Side-chain changes in a minibinder designed against a Shewanella protein

The target was a putative periplasmic protein from Shewanella: MNIKPLKILCTLYLLLSPAALSAQPQQFHRLSLSDGTNNKLSIQVDVIQFNTLTEKPYLALWYSLPNKQYTPLKVLRADSKWLRDLKSFWRFIARYQREKLDGITAATVKPGLHQFVFELPDKAMTHVHQYWLEVVRENGKRELLNISMPPQQQNKSCVNGTTEVNIFCVEYH

The starting design was a 75-residue minibinder: QQQQILQQLQQMAQQVDKQWKQMMQEVVEMEDEGKEEGMDEKDLEKMLDKAYEEKQEVNQANMQFLDQQWQAYLQ

Co-folded model of the target and the binder:
């Protein structure tokens, strides 16, 4: 198992890359942190629809702060026997924080485009947040996607999936 | 110059996210290899838990560094 060399190289690469950023004069400038009239987080998920489909997707949405604080946002189809199939959500959240799933669990939905709206996390305008989507189907296919959001209002980031998700987007209003 | 710094921060965020994706692909490969070798299910689960934890620590360090750069930019 050669995880340690990869971890060291990736850490050094990021430190060296920001050295070019650090070599540029750090400019102090006043950014408007005003969010206007909206303090909302919206998440768009487009789950691939297959022609021969009878299986509904199960999905989980959560975010993390740089200090490993994990917060679940939504779980679709939280039958406890299926929680372990959302392997990343299970490992980071569900096996430790089951009581936090109350009130955010709903029945799963059909494939296709879905939009979820949440209150903006308290520290969204002061710290980077990483958002996560995990999708699984009964046929065993699983996809995990992630987006790091900067502390900027009115910002949107998207990533394309490959096997289960067409697109995952996070937007601050 | 502001625009240039902002673009660099955005590129760094993309690299953090790309690195996480690559690390998770490595974990998938570890799981597949362990199953092919007939590894005991309990031993495989313990190995994967350790791999997830180690990669979480790397991701946390990357996120903390990215966050520090944003804090400096916002000042």
């Amino acid at each position: 198992m050669n995880i340690k060399p990869l971890k060291i190289l990736c850490t050094l690469y990021l430190l060296l890359s920001p050295a070019a950023l650090s070599a540029q004069p750090q400019q102090f400038h006043r950014l408007s942190l005003s969010d206007g009239t909206n303090n909302k987080l919206s998440i768009q998920v487009d789950v691939i629809q297959f022609n021969t489909l009878t299986e509904k997707p199960y999905l989980a949405l959560w975010y993390s702060l740089p200090n490993k604080q994990y917060t679940p946002l939504k779980v679709l189809r939280a039958d406890s026997k299926w929680l372990r199939d959302l392997k990343s959500f299970w490992r980071f959240i569900a096996r430790y924080q089951r009581e936090k799933l109350d009130g955010i669990t709903a029945a799963t939905v059909k494939p296709g485009l879905h939009q979820f709206v949440f209150e903006l996390p308290d520290k969204a305008m002061t710290h980077v947040h990483q958002y996560w989507l995990e999708v699984v189907r009964e046929n065993g296919k699983r996809e995990l996607l992630n987006i790091s959001m900067p502390p900027q209002q009115q910002n949107k980031s998207c990533v394309n999936g490959t096997t289960e998700v067409n697109i995952f987007c996070v937007e601050y209003h | 110059q502001q625009q240039q710094i902002l673009q660099q921060l955005q590129q760094m965020a993309q690299q953090v996210d790309k690195q996480w994706k690559q690390m998770m692909q490595e974990v998938v490969e570890m799981e597949d290899e362990g199953k092919e070798e007939g590894m005991d299910e309990k031993d495989l689960e313990k190995m994967l838990d350790k791999a997830y934890e180690e990669k979480q620590e790397v991701n946390q360090a990357n996120m903390q560094f990215l966050d520090q750069q944003w804090q400096a930019y916002l000042q």

The site combined a helical stretch of the target (Lys87, Arg91, Phe92 and Arg95), a surface of strands (Gln130, Trp132 and Arg142 to Ser148), and loops carrying Pro66, Val128 and Pro150. In the starting complex, the binder's first helix presented Asp17, Trp20 and Met24 to the strands. Its second helix brought Asp49 and Tyr52 to the helical stretch, and Met63, Asp67 and Trp70 to the loops.

All structures and binding effects described here were predicted by computation, and none was measured. Each candidate was made from, and compared with, the best design up to that point, called the template.

1. V58Q left predicted binding essentially unchanged. Val58, on the binder's second helix, had rested against target Lys7, whereas the glutamine found no lasting partner and the binder shifted. The contact with Lys7, outside the main site, apparently contributed little. The starting design remained the template.

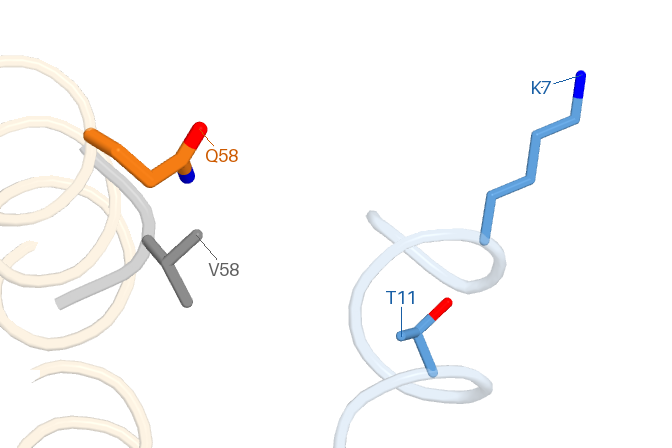
V58Q near target Lys7 and Thr11, with the old side chain in gray, the new one in orange and target residues in blue. Here and below, any dashes link polar atoms that lie close in one sampled model; the description keeps to bonds found in a majority of the models.

2. With L66I, predicted binding was about the same. Although the binder moved, isoleucine at this second-helix position lay against target Val128 as leucine had. The two hydrophobic isomers seemed to cover the valine comparably well, and the change was not kept.

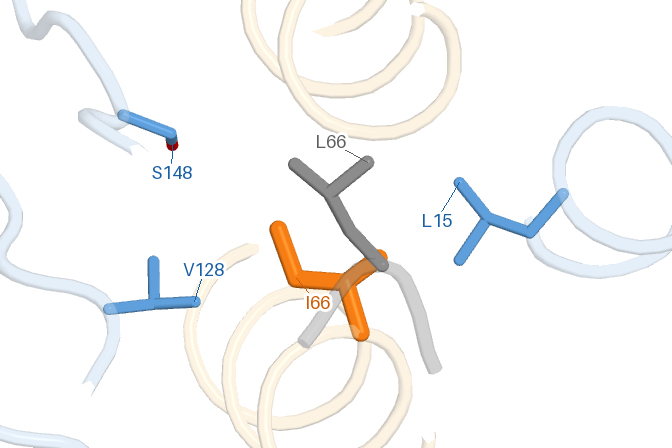
L66I with target Leu15, Val128 and Ser148.

3. M24L/Q25E gave a better predicted binder. On the first helix, Met24 had touched only target Leu144, while Leu24 also reached Phe92 and Trp132. Neither glutamine nor glutamate at position 25 held a steady contact. As the binder repositioned, its Val28 met target Lys87 and its Asp32 formed a salt bridge with the same lysine. The fit of leucine in the hydrophobic patch may have helped, as may the extra negative charge near a basic surface, but neither change was tested alone. This candidate became the template.

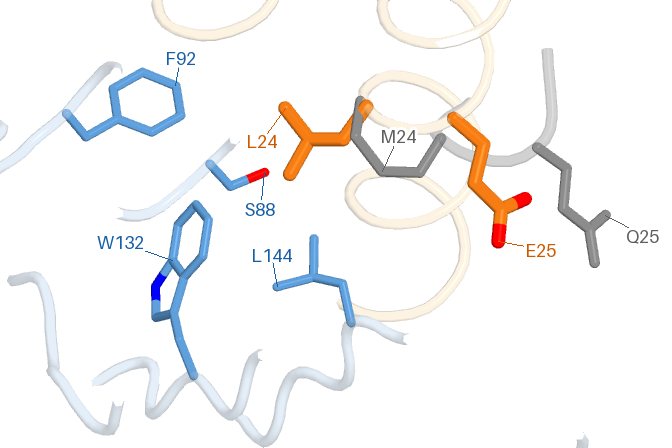
M24L/Q25E with target Ser88, Phe92, Trp132 and Leu144.

4. D49S was predicted to diminish binding. Asp49, on the second helix, had formed salt bridges with target Arg91 and Arg95, whereas serine offered only a hydrogen bond to Arg91. Binder Glu45 picked up Arg95, but this evidently did not replace a carboxylate engaging both arginines. Aspartate was retained.

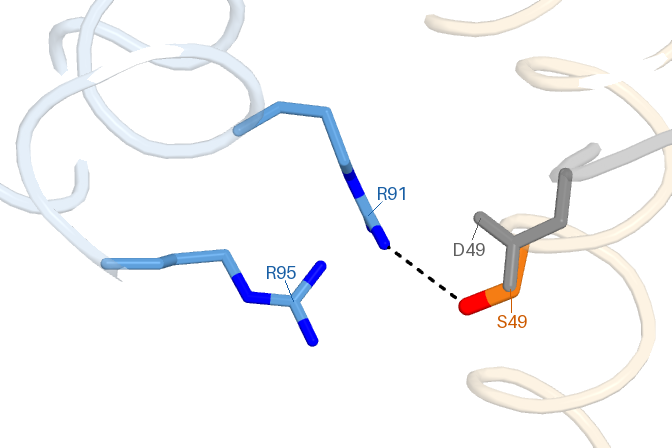
D49S beside target Arg91 and Arg95.

5. Y52A reduced predicted binding. Both tyrosine and alanine at this second-helix position touched target Arg91 and Phe92, but a methyl group presumably covered much less of them than an aromatic ring. The binder shifted, losing the salt bridge from its Glu31 to target Lys87 and gaining one from its Glu25 to target Arg142. The template stood.

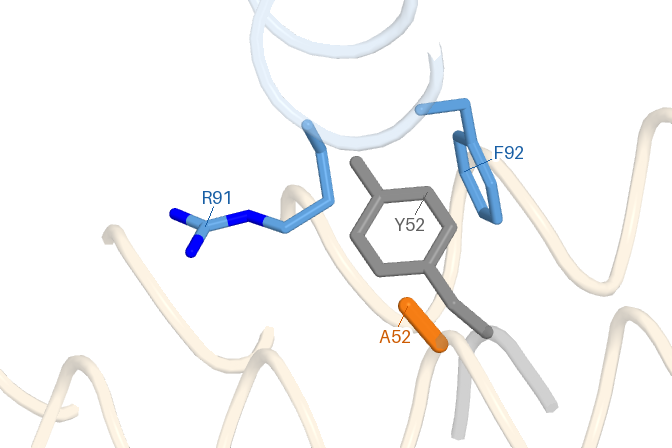
Y52A beside target Arg91 and Phe92.

6. The Y52A/V58Q candidate was a poorer predicted binder and was set aside. Ala52 again replaced the ring against target Arg91 and Phe92, while position 58 had no stable contact before or after. Since Y52A had been unfavorable alone and V58Q neutral in the starting design, the missing tyrosine was the likelier cause.

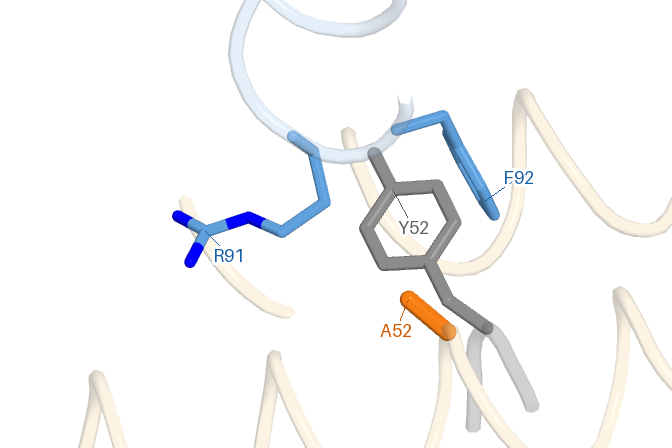
The Y52A change of Y52A/V58Q, with target Arg91 and Phe92.

7. For E45N/L66M, predicted binding was reduced. Both changes lay on the second helix. The salt bridge from Glu45 to target Arg91 became a hydrogen bond from neutral Asn45, while Met66 kept leucine's contact with target Val128 and extended to Ser148. Either the lost charge or the more flexible methionine could have been responsible, and neither was carried forward.

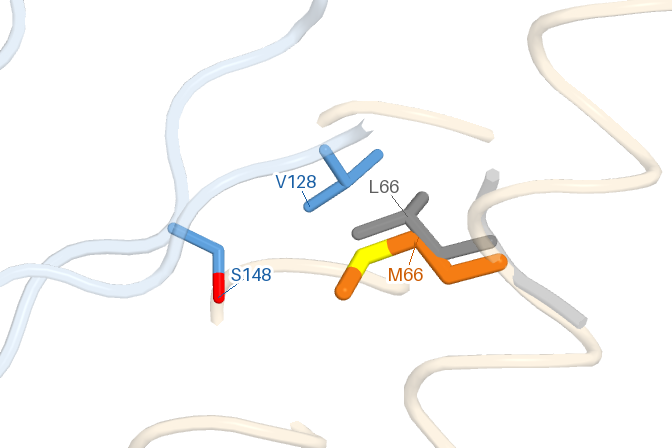
The L66M change of E45N/L66M, with target Val128 and Ser148.

8. N62V produced a poorer predicted binder. Asn62, on the second helix, had no regular partner, whereas valine met target Leu12. The shifted binder also touched Ile8, Leu15 and Leu21 in the target's hydrophobic N-terminal segment, but lost contacts with target Leu65 and Lys68. The new contacts may have come at the expense of the fit at the main site. The change was dropped.

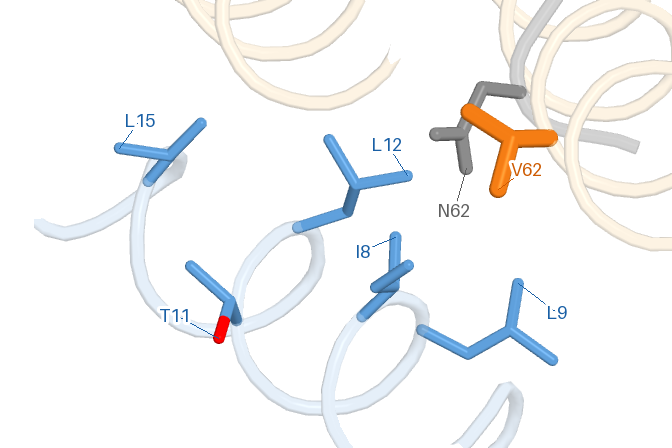
N62V with target Ile8, Leu9, Thr11, Leu12 and Leu15.

9. M63I was predicted to diminish binding. From the second helix, Met63 had lain against target Leu65, Pro66 and Gln130, and isoleucine gave up Leu65. The longer, unbranched methionine probably followed this junction of loop and strand more closely, and it stayed in the template.

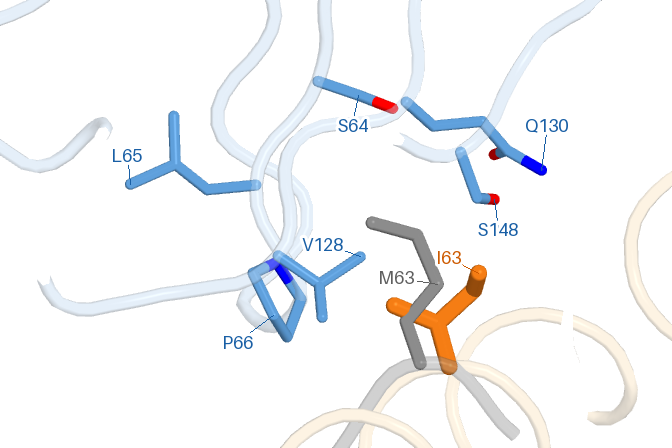
M63I among target Ser64, Leu65, Pro66, Val128, Gln130 and Ser148.

10. With V28E, predicted binding fell. Val28, on the first helix, had leaned on target Lys87, while the glutamate paired with target Arg142 in a shifted complex. The new salt bridge may not have repaid the lost packing and the crowding of another acid near binder Glu25, Glu31 and Asp32. Valine was kept.

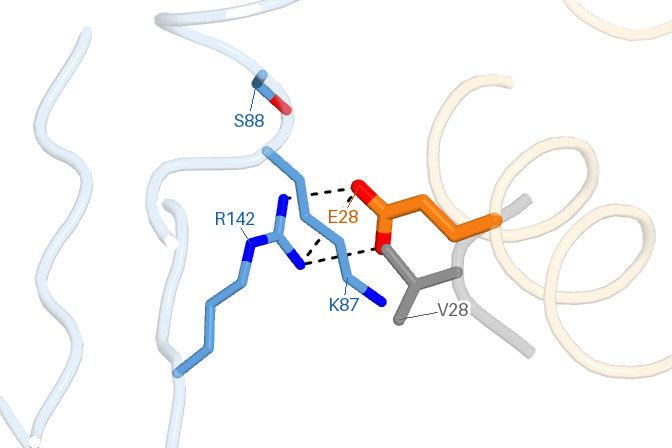
V28E with target Lys87, Ser88 and Arg142.

11. L66M on its own gave a poorer predicted binder and was not adopted. The binder moved, but methionine touched target Val128 as leucine had, so the contacts did not explain the loss. Together with the earlier tolerance of isoleucine, the result suggested a preference for a compact, branched side chain. It also meant that the outcome of candidate 7 could not be assigned to E45N.

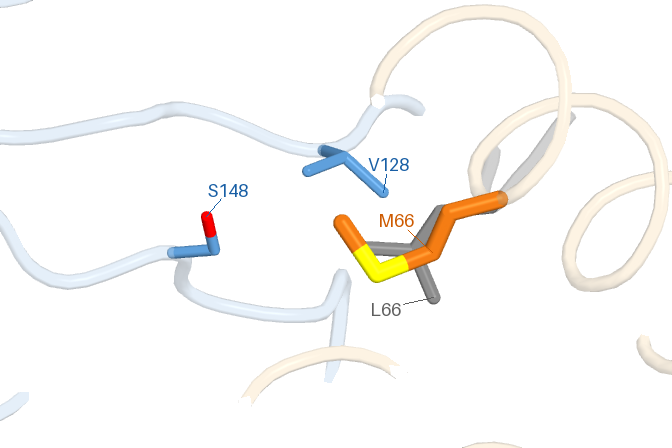
L66M beside target Val128 and Ser148.

12. Q10F/Q11I reduced predicted binding. Early in the first helix, Gln10 had touched target Phe28, whereas Phe10 lay against target Pro150. Position 11 made no steady contact in either form. The binder shifted, and its Glu31 lost the salt bridge to target Lys87. That movement or an unburied isoleucine might have been costly, but the two changes were not separated. Both were discarded.

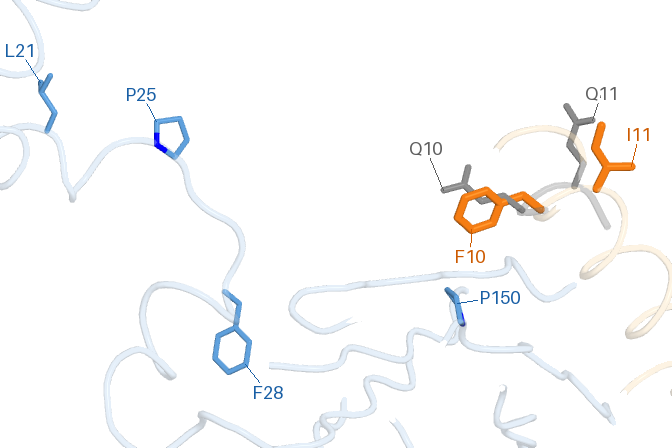
Q10F/Q11I with target Leu21, Pro25, Phe28 and Pro150.

13. Q14Y/D67Y was a far poorer predicted binder. Asp67, on the second helix, had nestled against target Pro66, His127 and Val128, hydrogen bonding to His127 and to the backbone of Val128. Tyr67 merely rested on His127. On the first helix, Gln14 had only grazed target Gln26, and Tyr14 had no lasting contact. A bulky ring in place of a small hydrogen-bond acceptor seemed the likelier source of the loss, although no candidate isolated it. The template was retained.

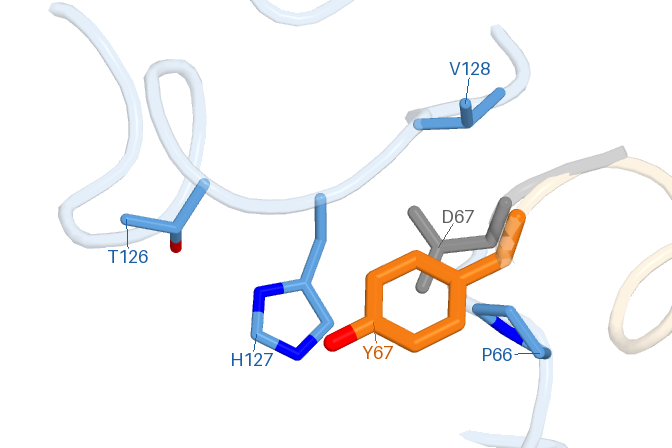
The D67Y change of Q14Y/D67Y, with target Pro66, Thr126, His127 and Val128.

14. L6S/E31I was predicted to diminish binding. Position 6 only brushed target Gln152, whether as leucine or serine. At the other end of the first helix, Glu31 had lain along target Lys87 and formed a salt bridge with it, while isoleucine had no steady partner. Removing an acid from this basic region was a plausible cause, though a contribution from Ser6 could not be excluded. Neither change was kept.

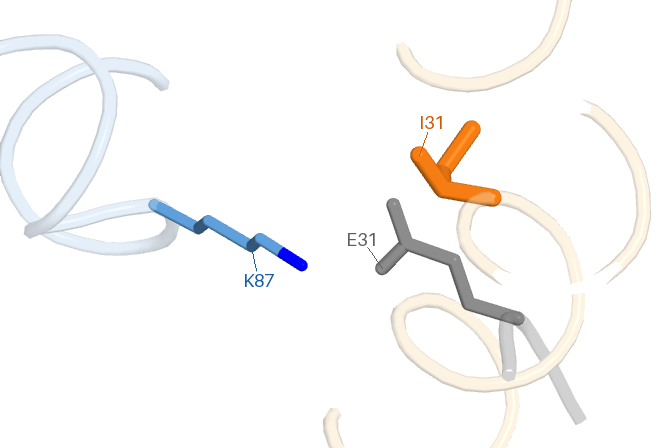
The E31I change of L6S/E31I, with target Lys87.

15. W20N was predicted to boost binding greatly. Trp20, in the middle of the first helix, had pressed against target Phe92 and Trp132. The much smaller asparagine still touched Trp132, and both contacted and hydrogen bonded to target Gln130. As the binder resettled, its Lys21 met target Trp132 and Leu144, and the backbone of its Asp17 hydrogen bonded to target Asn146. Some contacts disappeared, including the salt bridge from binder Glu31 to target Lys87. The indole may have been too bulky for the helix to seat well on the strands, whereas an amide could fit and satisfy a polar neighbor. This candidate became the template.

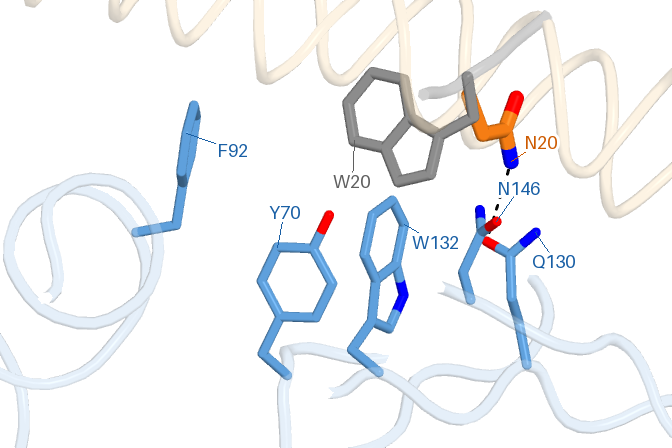
W20N with target Tyr70, Phe92, Gln130, Trp132 and Asn146.

16. Q64V made no appreciable difference to predicted binding. Gln64, on the second helix, had hydrogen bonded to target Asn67, while valine only skimmed Pro66 and Asn67. The bond was apparently worth little, perhaps because water could replace it. The template kept glutamine.

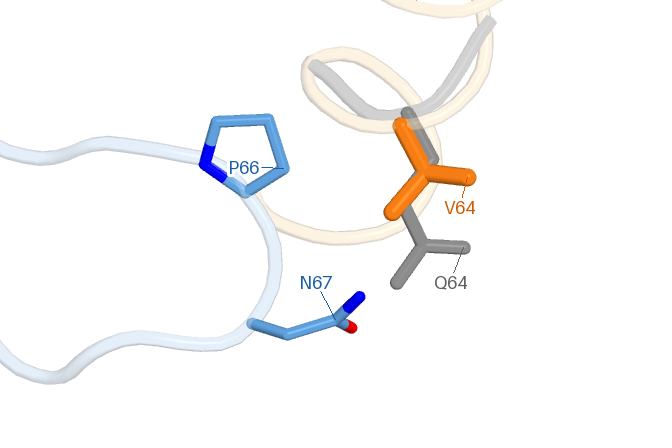
Q64V beside target Pro66 and Asn67.

17. With L24M/D32E, predicted binding was roughly unchanged. On the first helix, Met24 kept leucine's contacts with target Phe92, Trp132 and Leu144 and added Trp62 and Tyr70, while Glu32 preserved the salt bridge to target Lys87. Binder Gln60, however, lost its hold on the target loop from Leu65 to Asn67. The gains and losses may have cancelled, and leucine did not appear uniquely suited to position 24. The changes were not adopted.

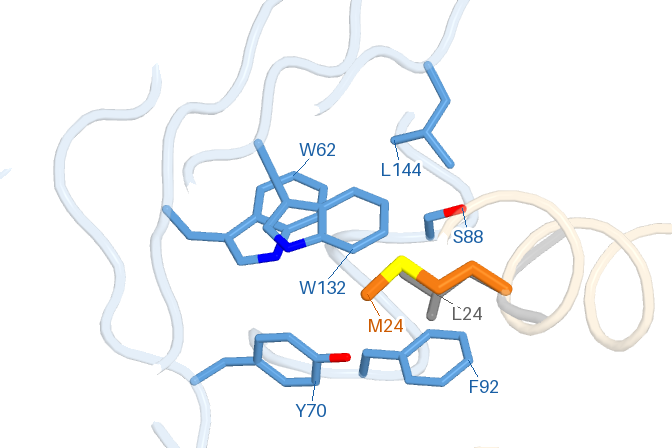
The L24M change of L24M/D32E, with the old binder laid onto the new pose, among target Trp62, Tyr70, Ser88, Phe92, Trp132 and Leu144.

The best design overall was candidate 15, which carried W20N/M24L/Q25E. It was a far better predicted binder than the starting design, and its interface was modelled with confidence.

Its sequence was: QQQQILQQLQQMAQQVDKQNKQMLEEVVEMEDEGKEEGMDEKDLEKMLDKAYEEKQEVNQANMQFLDQQWQAYLQ

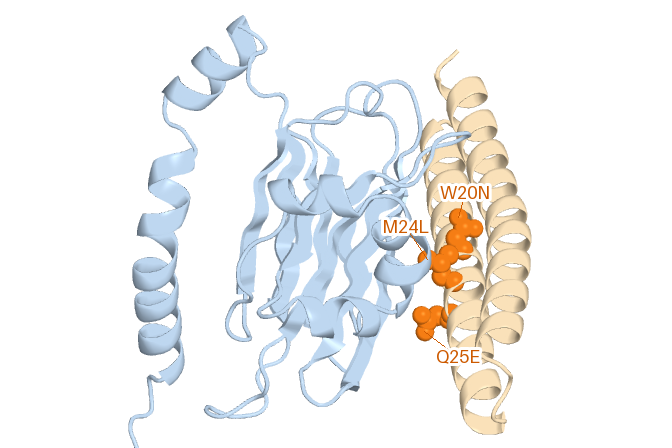
The whole final complex, with the target in pale blue, the binder in pale orange and the side chains that differ from the start as orange spheres.

On the binder's first helix, the predictions favored a small polar amide over tryptophan at position 20, facing target Gln130 and Trp132. Leucine or methionine at position 24 covered target Phe92, Trp132 and Leu144, and valine was preferred to glutamate at position 28. Binder Asp17 hydrogen bonded to the target's strands, although it was never varied. Acidic residues matched the basic side of the site: in the final model, binder Glu25 paired with target Arg142, Asp32 with Lys87, Glu31 and Glu45 with Arg91, and Asp49 with both Arg91 and Arg95.

On the second helix, the predictions favored a carboxylate at 49, an aromatic ring at 52, methionine at 63, leucine or isoleucine at 66 and, on the evidence of a paired change, aspartate at 67. The untested binder Trp70 covered the target loop around Pro150, while positions 58 and 64 tolerated the changes tried. The predictions argued against bulky rings at 20 and probably 67, against removing acids that faced the basic patch, and against adding hydrophobic residues toward the target's N-terminal segment. An extra contact or salt bridge did not by itself make a better predicted binder.